# Side-chain swaps in a minibinder against a DUF695 protein

The target is a DUF695 domain-containing protein from Eubacteriales.

Target sequence: MSVLDRNVIDFGHEDDDKVTLCISDHIPWDSEILRAHLEVLQDKVNDYLDYIASGQIYEDFGGNGKTPNIKIIFCHKPTKEVEFFLNKIKETVINNEYTFEWIYRPV

Starting binder sequence: SKNRRWFFSPIHNLKLAEEALEQALQFAEGDQEDMKRALRAFVRALKKSGVSREEIRRIIEEFARAFGVEDISSVLELI

The predicted pose of the binder on its target:
């Protein structure tokens, strides 16, 4: 559900060196909607990038001087095709000098 | 896990907020202090969003029970 909510930061955490913004993705990997699913995910990541670049993250949550990190938490394990797409998103995020990761956490 | 500070965005949909809390608690992987920090941050976000004390307490007690969080007095004090 949260991956579908544009312009909303779900939650995050601040560690010693990073401030992490989390995206929860509960949508099953379904070939019939794969393109639409990936587009929504990319849009959400772009919204987080805009949030970070504006500086709003530091006003809202602190973490001054720490590296921004975007983390996607998947309920359904990414396929090989999806991982290829996620690596493309990662390149974009790294080009902004932020970090990017994803994890699989079955419900 | 060590010095992690949790935060939650302004909450306009309680069901979505509870889903975010569930993910954070699962990510804490049973670390009692990390889970309590997440619960306290969640309480602050719910209060800021105007959720009633009674509903906040119900949610906190439900999730603490579900995830095996021991001694939530420090969380309940924030309500």

Every structure and outcome here comes from a computational prediction, and none has been confirmed by experiment.

## Round 1: F7->Y

Introduced into the binder, F7->Y lowers the predicted affinity. Position 7 lies in the binder's first strand, and the swap adds a hydroxyl to its ring. Neither version settles into a reliable position on the target, so there are no contacts to explain the loss. The starting design remains the template, the best design so far and the one that receives the next swap.

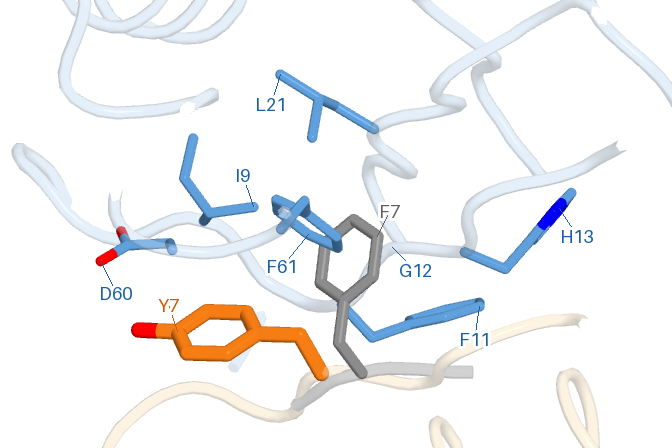
The binder's F7->Y swap, with the old side chain in gray, the new one in orange, and target residues including F11, L21 and F61 in blue. Throughout, dashed lines are the polar contacts of just the one model drawn; the discussion ignores those that don't recur across predictions.

## Round 2: F7->N

The F7->N variant is predicted to bind more weakly than the template. A small polar amide replaces the strand's aromatic ring. Losing hydrophobic surface may be the cost, but both complexes are too uncertain to show it, and F7 stays.

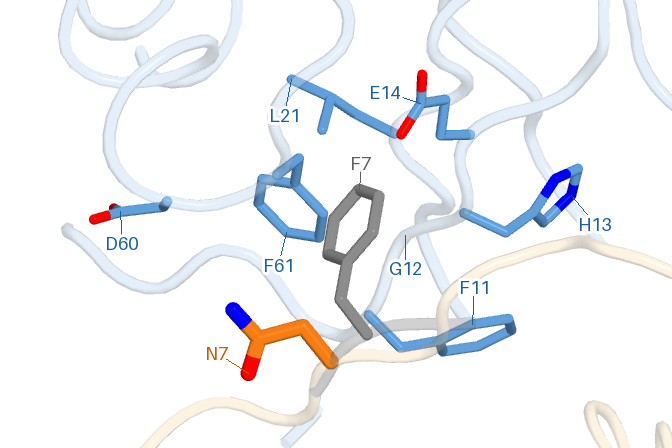
F7->N on the binder, near target residues F11, H13, L21 and F61.

## Round 3: F7->R

With F7->R, modelled binding worsens. Arginine puts a long, flexible, positively charged side chain on the strand. Again the binder has no dependable placement before or after the swap, so the cause is unresolved. The template is unchanged.

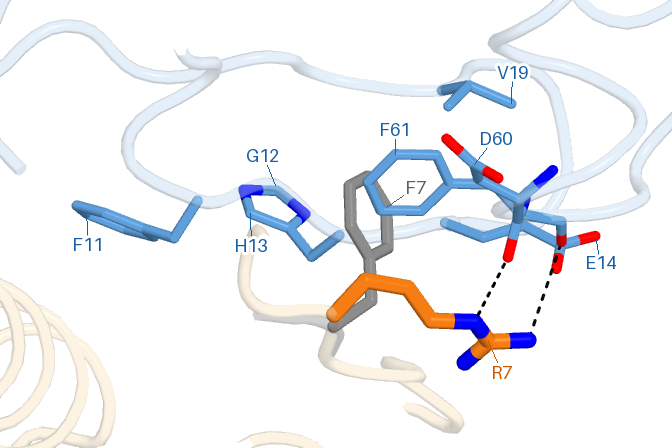
The binder's F7->R swap, with target F11, E14, D60 and F61 among the residues drawn.

## Round 4: S9->G

Placed in the loop just after the strand, S9->G gives a far higher predicted affinity. Where the serine version had no trustworthy placement, the binder now docks in a defined way, and the backbone of its G9 hydrogen-bonds to the backbone of target D10.

Glycine needs little room and reaches backbone angles that are costly for other residues. Either property could let the loop approach closely enough for the binder's strand to pair with the target's. G9 is carried forward in the new template.

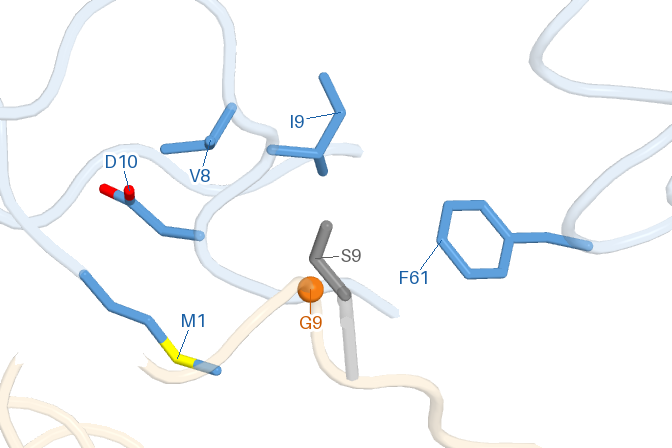
S9->G on the binder, beside target V8, I9 and D10.

## Round 5: R4->K

The R4->K variant is a weaker binder than the template in the prediction. In the loop before the strand, binder R4 lies against target H13 and forms a salt bridge with target D15. Lysine keeps the positive charge and both interactions, so the contacts do not account for the decline. R4 is retained.

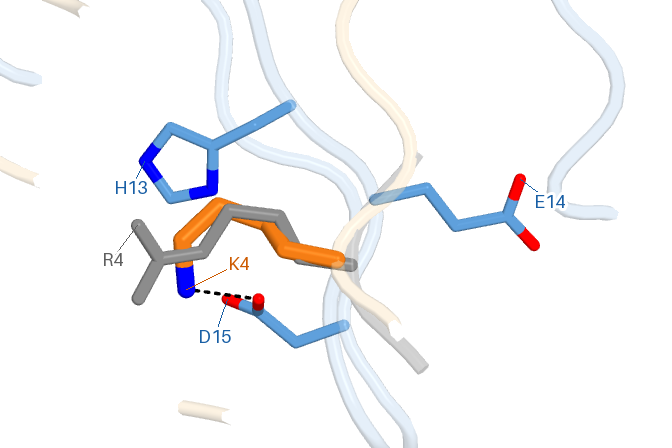
The binder's R4->K swap next to target H13, E14 and D15.

## Round 6: F8->N

For F8->N, computed binding falls sharply. Binder F8, on the strand, rests against target M1 and F11, whereas the asparagine variant cannot be docked with confidence. A methionine and a phenylalanine make good partners for an aromatic ring, and a short amide that prefers water probably cannot hold that hydrophobic cluster together. The template keeps F8.

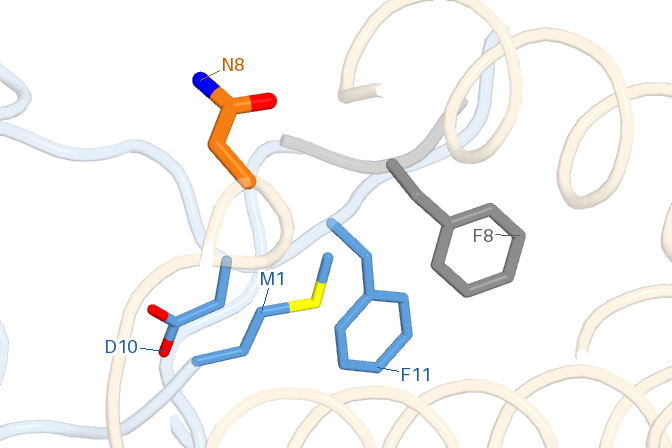
The binder's F8->N variant laid onto the earlier design's pose, with target M1, D10 and F11.

## Round 7: F7->H

Built into the template, F7->H severely compromises the predicted affinity. Binder F7 nestles among target F11, G12, H13, V19, L21 and F61, while its backbone hydrogen-bonds to that of G12. With histidine, the complex loses its defined arrangement.

Histidine is aromatic too, but it is smaller and more polar. This largely hydrophobic pocket seems to prefer a wholly nonpolar ring, which would also fit the losses with tyrosine, asparagine and arginine. The swap is dropped.

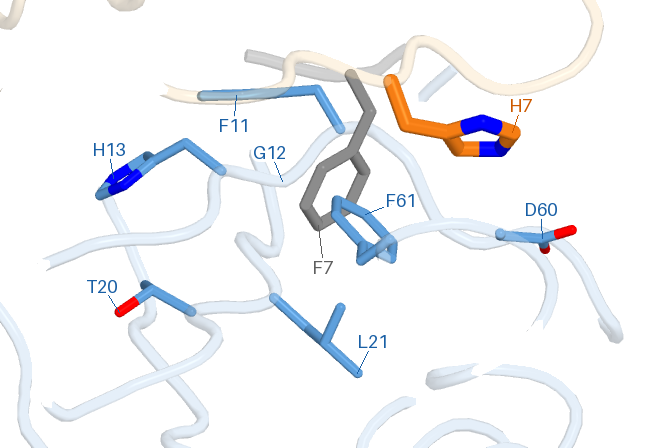
F7->H on the binder, among target residues including F11, G12, H13, L21 and F61.

## Round 8: E19->I

The E19->I variant is predicted to be a far stronger binder than the template. On the binder's first helix, E19 only grazes target H26. Isoleucine also makes light contact, now with target S24, H26, C75 and V107.

The firmer gains are nearby. Binder L16 settles against target H26, binder A20 meets target M1, and binder Q23 hydrogen-bonds to target S24, although binder N3 loses its hydrogen bond to target D16. Removing a charge that is costly to bury plausibly lets the whole helix face seat better. I19 joins G9 in the template.

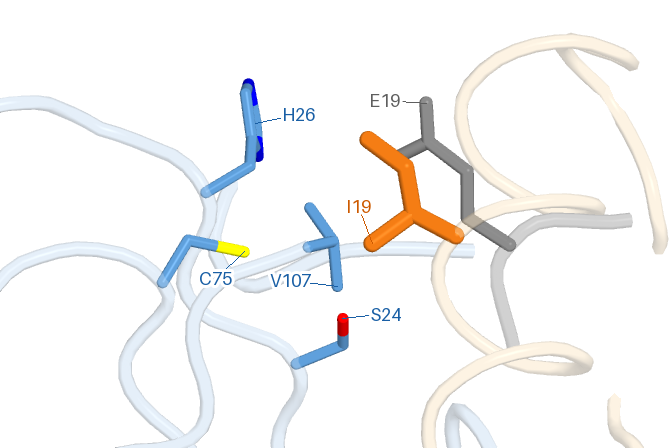
The binder's E19->I swap with target S24, H26, C75 and V107.

## Round 9: L16->H

With L16->H, predicted binding holds about level. Both side chains at this helix position lean on target S2 and H26. Histidine adds a hydrogen bond to H26, while binder P10 loses contact with target V8. The changes may offset each other, or the new bond may be worth little more than the bonds to water it replaces. The template keeps L16.

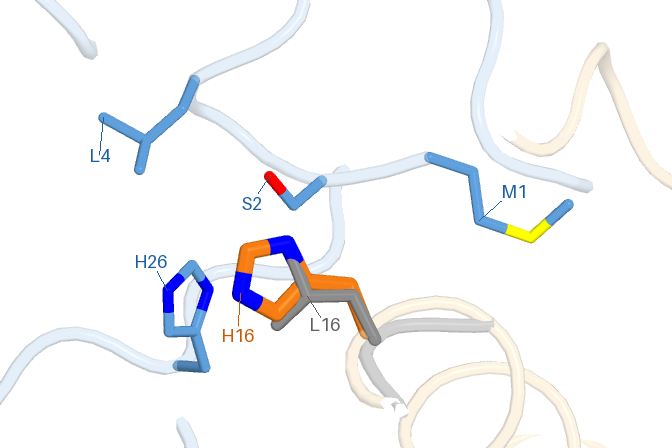
L16->H on the binder, near target M1, S2, L4 and H26.

## Round 10: F7->K

Introduced into the strand, F7->K gives a much lower computed affinity. Lysine preserves the backbone hydrogen bond with target G12 and the contact with target F61, and it reaches target D60 to form a salt bridge. Binder G9 also gains a backbone hydrogen bond with target I9.

However, the ring's packing against target F11, G12, H13, V19 and L21 is gone. The added polar interactions apparently cannot repay the cost of vacating the pocket, and F7 stays.

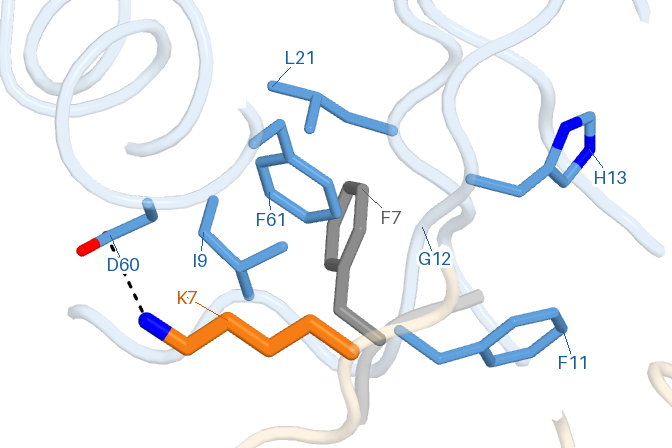
The binder's F7->K swap, with target residues including F11, L21, D60 and F61.

## Round 11: Q26->D

The Q26->D variant is essentially no different from the template in predicted binding. Binder Q26, farther along the first helix, brushes target R105 and P106, and aspartate replaces this with a salt bridge to R105. The charges are complementary, but an ion pair competing with water often yields little, which may be the case here. The swap is not kept.

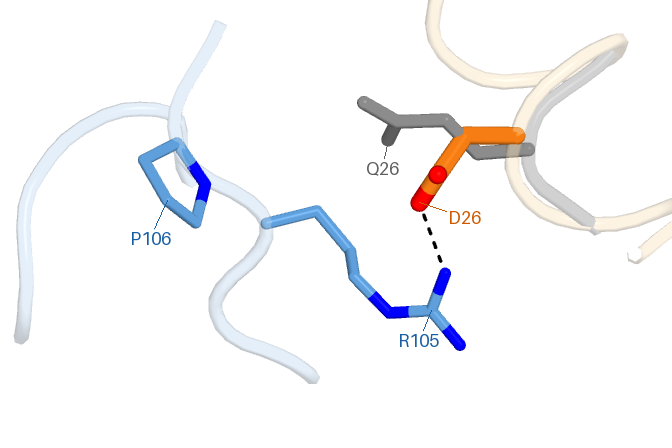
Q26->D on the binder, beside target R105 and P106.

## Round 12: G9->K

For G9->K, modelled binding deteriorates greatly. The template has the backbone hydrogen bond from binder G9 to target D10, while the lysine variant finds no convincing position on the target. Serine and lysine differ in size and charge, yet both leave the docking uncertain, suggesting that this loop has trouble accommodating a side chain at all. G9 remains.

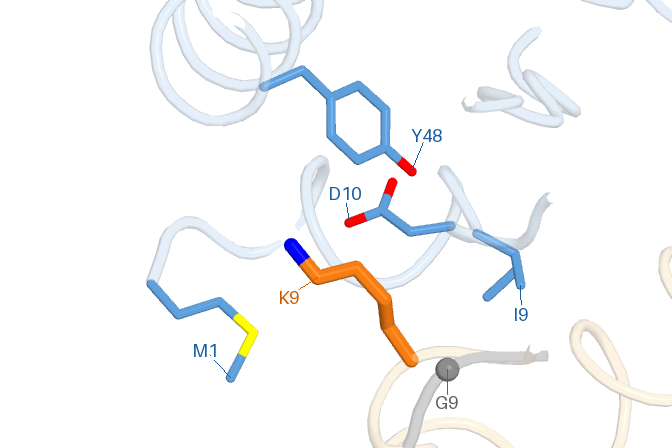
The binder's G9->K swap with target M1, I9, D10 and Y48.

## Round 13: Q26->I

Placed in the first helix, Q26->I causes a large drop in predicted affinity. Locally little changes, as the glancing contact with target R105 survives and that with P106 disappears. But binder Q23 gives up its hydrogen bond to target S24, instead lying against target R105 and bonding to its backbone. Binder A24 also loses contact with target F11.

Since aspartate is tolerated, glutamine itself is dispensable. A hydrophobic, beta-branched side chain may instead disturb how the helix sits. The template keeps Q26.

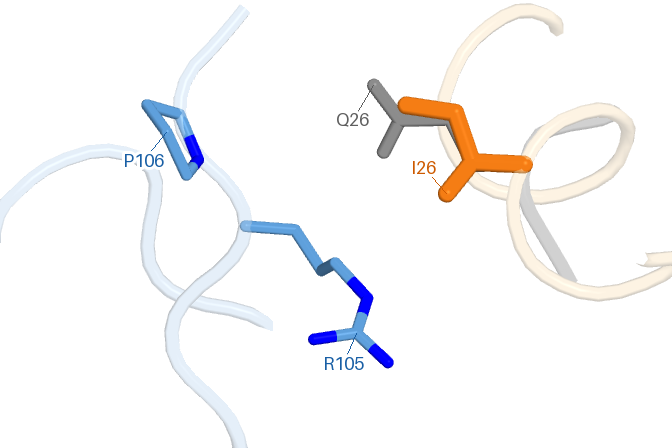
Q26->I on the binder, next to target R105 and P106.

## Round 14: A20->L

The A20->L variant is expected to bind less tightly than the template. Binder A20 points from the helix toward target M1 and F11, and leucine keeps these partners while adding target D10. Binder H12 gains a hydrogen bond to target D5, and binder L16 reaches target M1.

In exchange, binder F8 loses its hold on M1, and the salt bridge from binder R4 to target D15 breaks. The larger side chain probably crowds a cluster that alanine already fits. A20 stays.

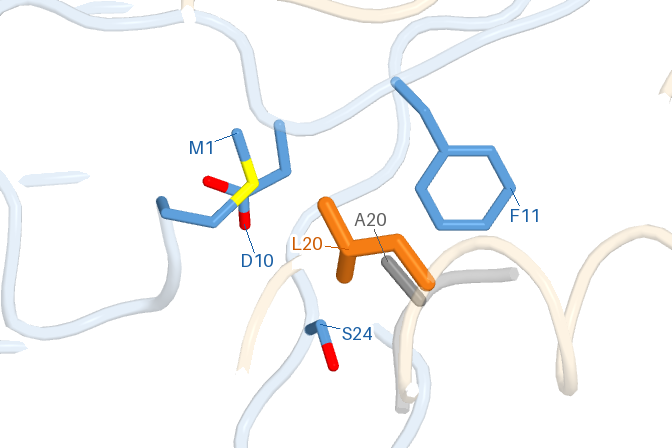
The binder's A20->L swap among target M1, D10, F11 and S24.

## Round 15: F27->L

With F27->L, predicted binding improves. On the first helix, binder F27 spreads across target K71, I73 and I103, whereas leucine touches only I73. Yet binder Q23, a turn away, now fits against target F11 and S24 and hydrogen-bonds to the backbone of I73.

The smaller hydrophobic side chain may let the helix settle closer to the target's strands, outweighing the loss of the salt bridge between binder R4 and target D15. L27 enters the template.

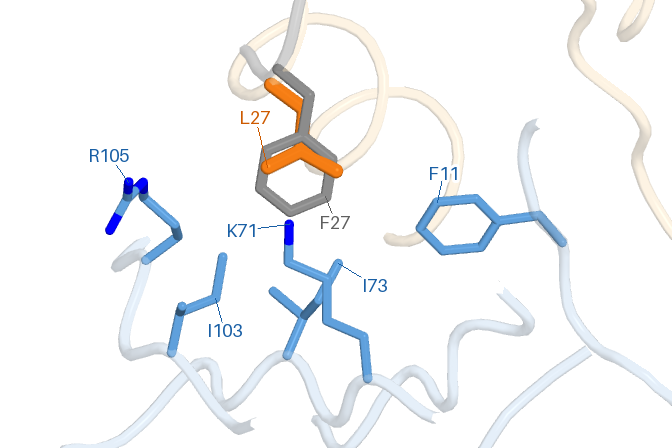
F27->L on the binder, with target residues including K71, I73 and I103.

## Round 16: K2->N

Introduced into the binder's N-terminal loop, K2->N leaves the predicted affinity about the same. Neither lysine nor asparagine makes a lasting contact with the target, so removing the charge presumably has little bearing on the interface. The template keeps K2.

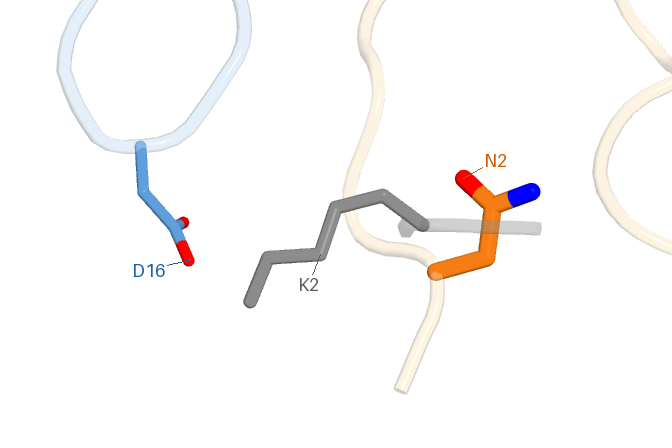
The binder's K2->N swap, shown with target D16.

## The final design and what the target wants

The best design carries S9->G/E19->I/F27->L. It has a confidently modelled interface and is predicted to bind far better than the starting design.

Final binder sequence: SKNRRWFFGPIHNLKLAEIALEQALQLAEGDQEDMKRALRAFVRALKKSGVSREEIRRIIEEFARAFGVEDISSVLELI

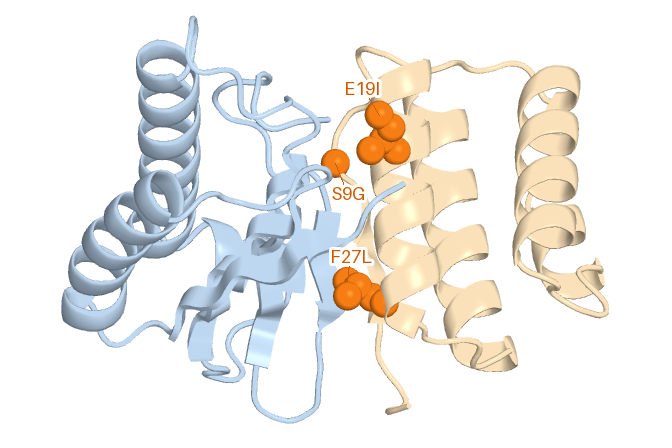
The whole final complex, with the target in pale blue, the binder in pale orange, and the side chains that differ from the start as orange spheres.

The predictions favor a binder that pairs its backbone with the target's, through binder R5, F7 and G9 opposite target E14, G12 and D10. They favor phenylalanine at binder position 7, in the pocket formed by target F11, L21 and F61, and again at position 8, against target M1 and F11. Glycine is preferred at position 9.

Along the binder's helix, they favor hydrophobic residues of suitable size: isoleucine over glutamate at 19, alanine over leucine at 20, and leucine over phenylalanine at 27. In this setting, binder Q23 hydrogen-bonds to target S24 and the backbone of target I73. Binder position 16 accepts leucine or histidine, and position 26 accepts glutamine or aspartate.

The swaps to avoid, on these predictions, are more polar or charged residues at binder positions 7 and 8, a side chain at 9, extra bulk at 20, isoleucine at 26 and lysine at 4. An added salt bridge or hydrogen bond is no guarantee of better predicted binding, which seems to depend more on how well the strand and helix sit on the target together.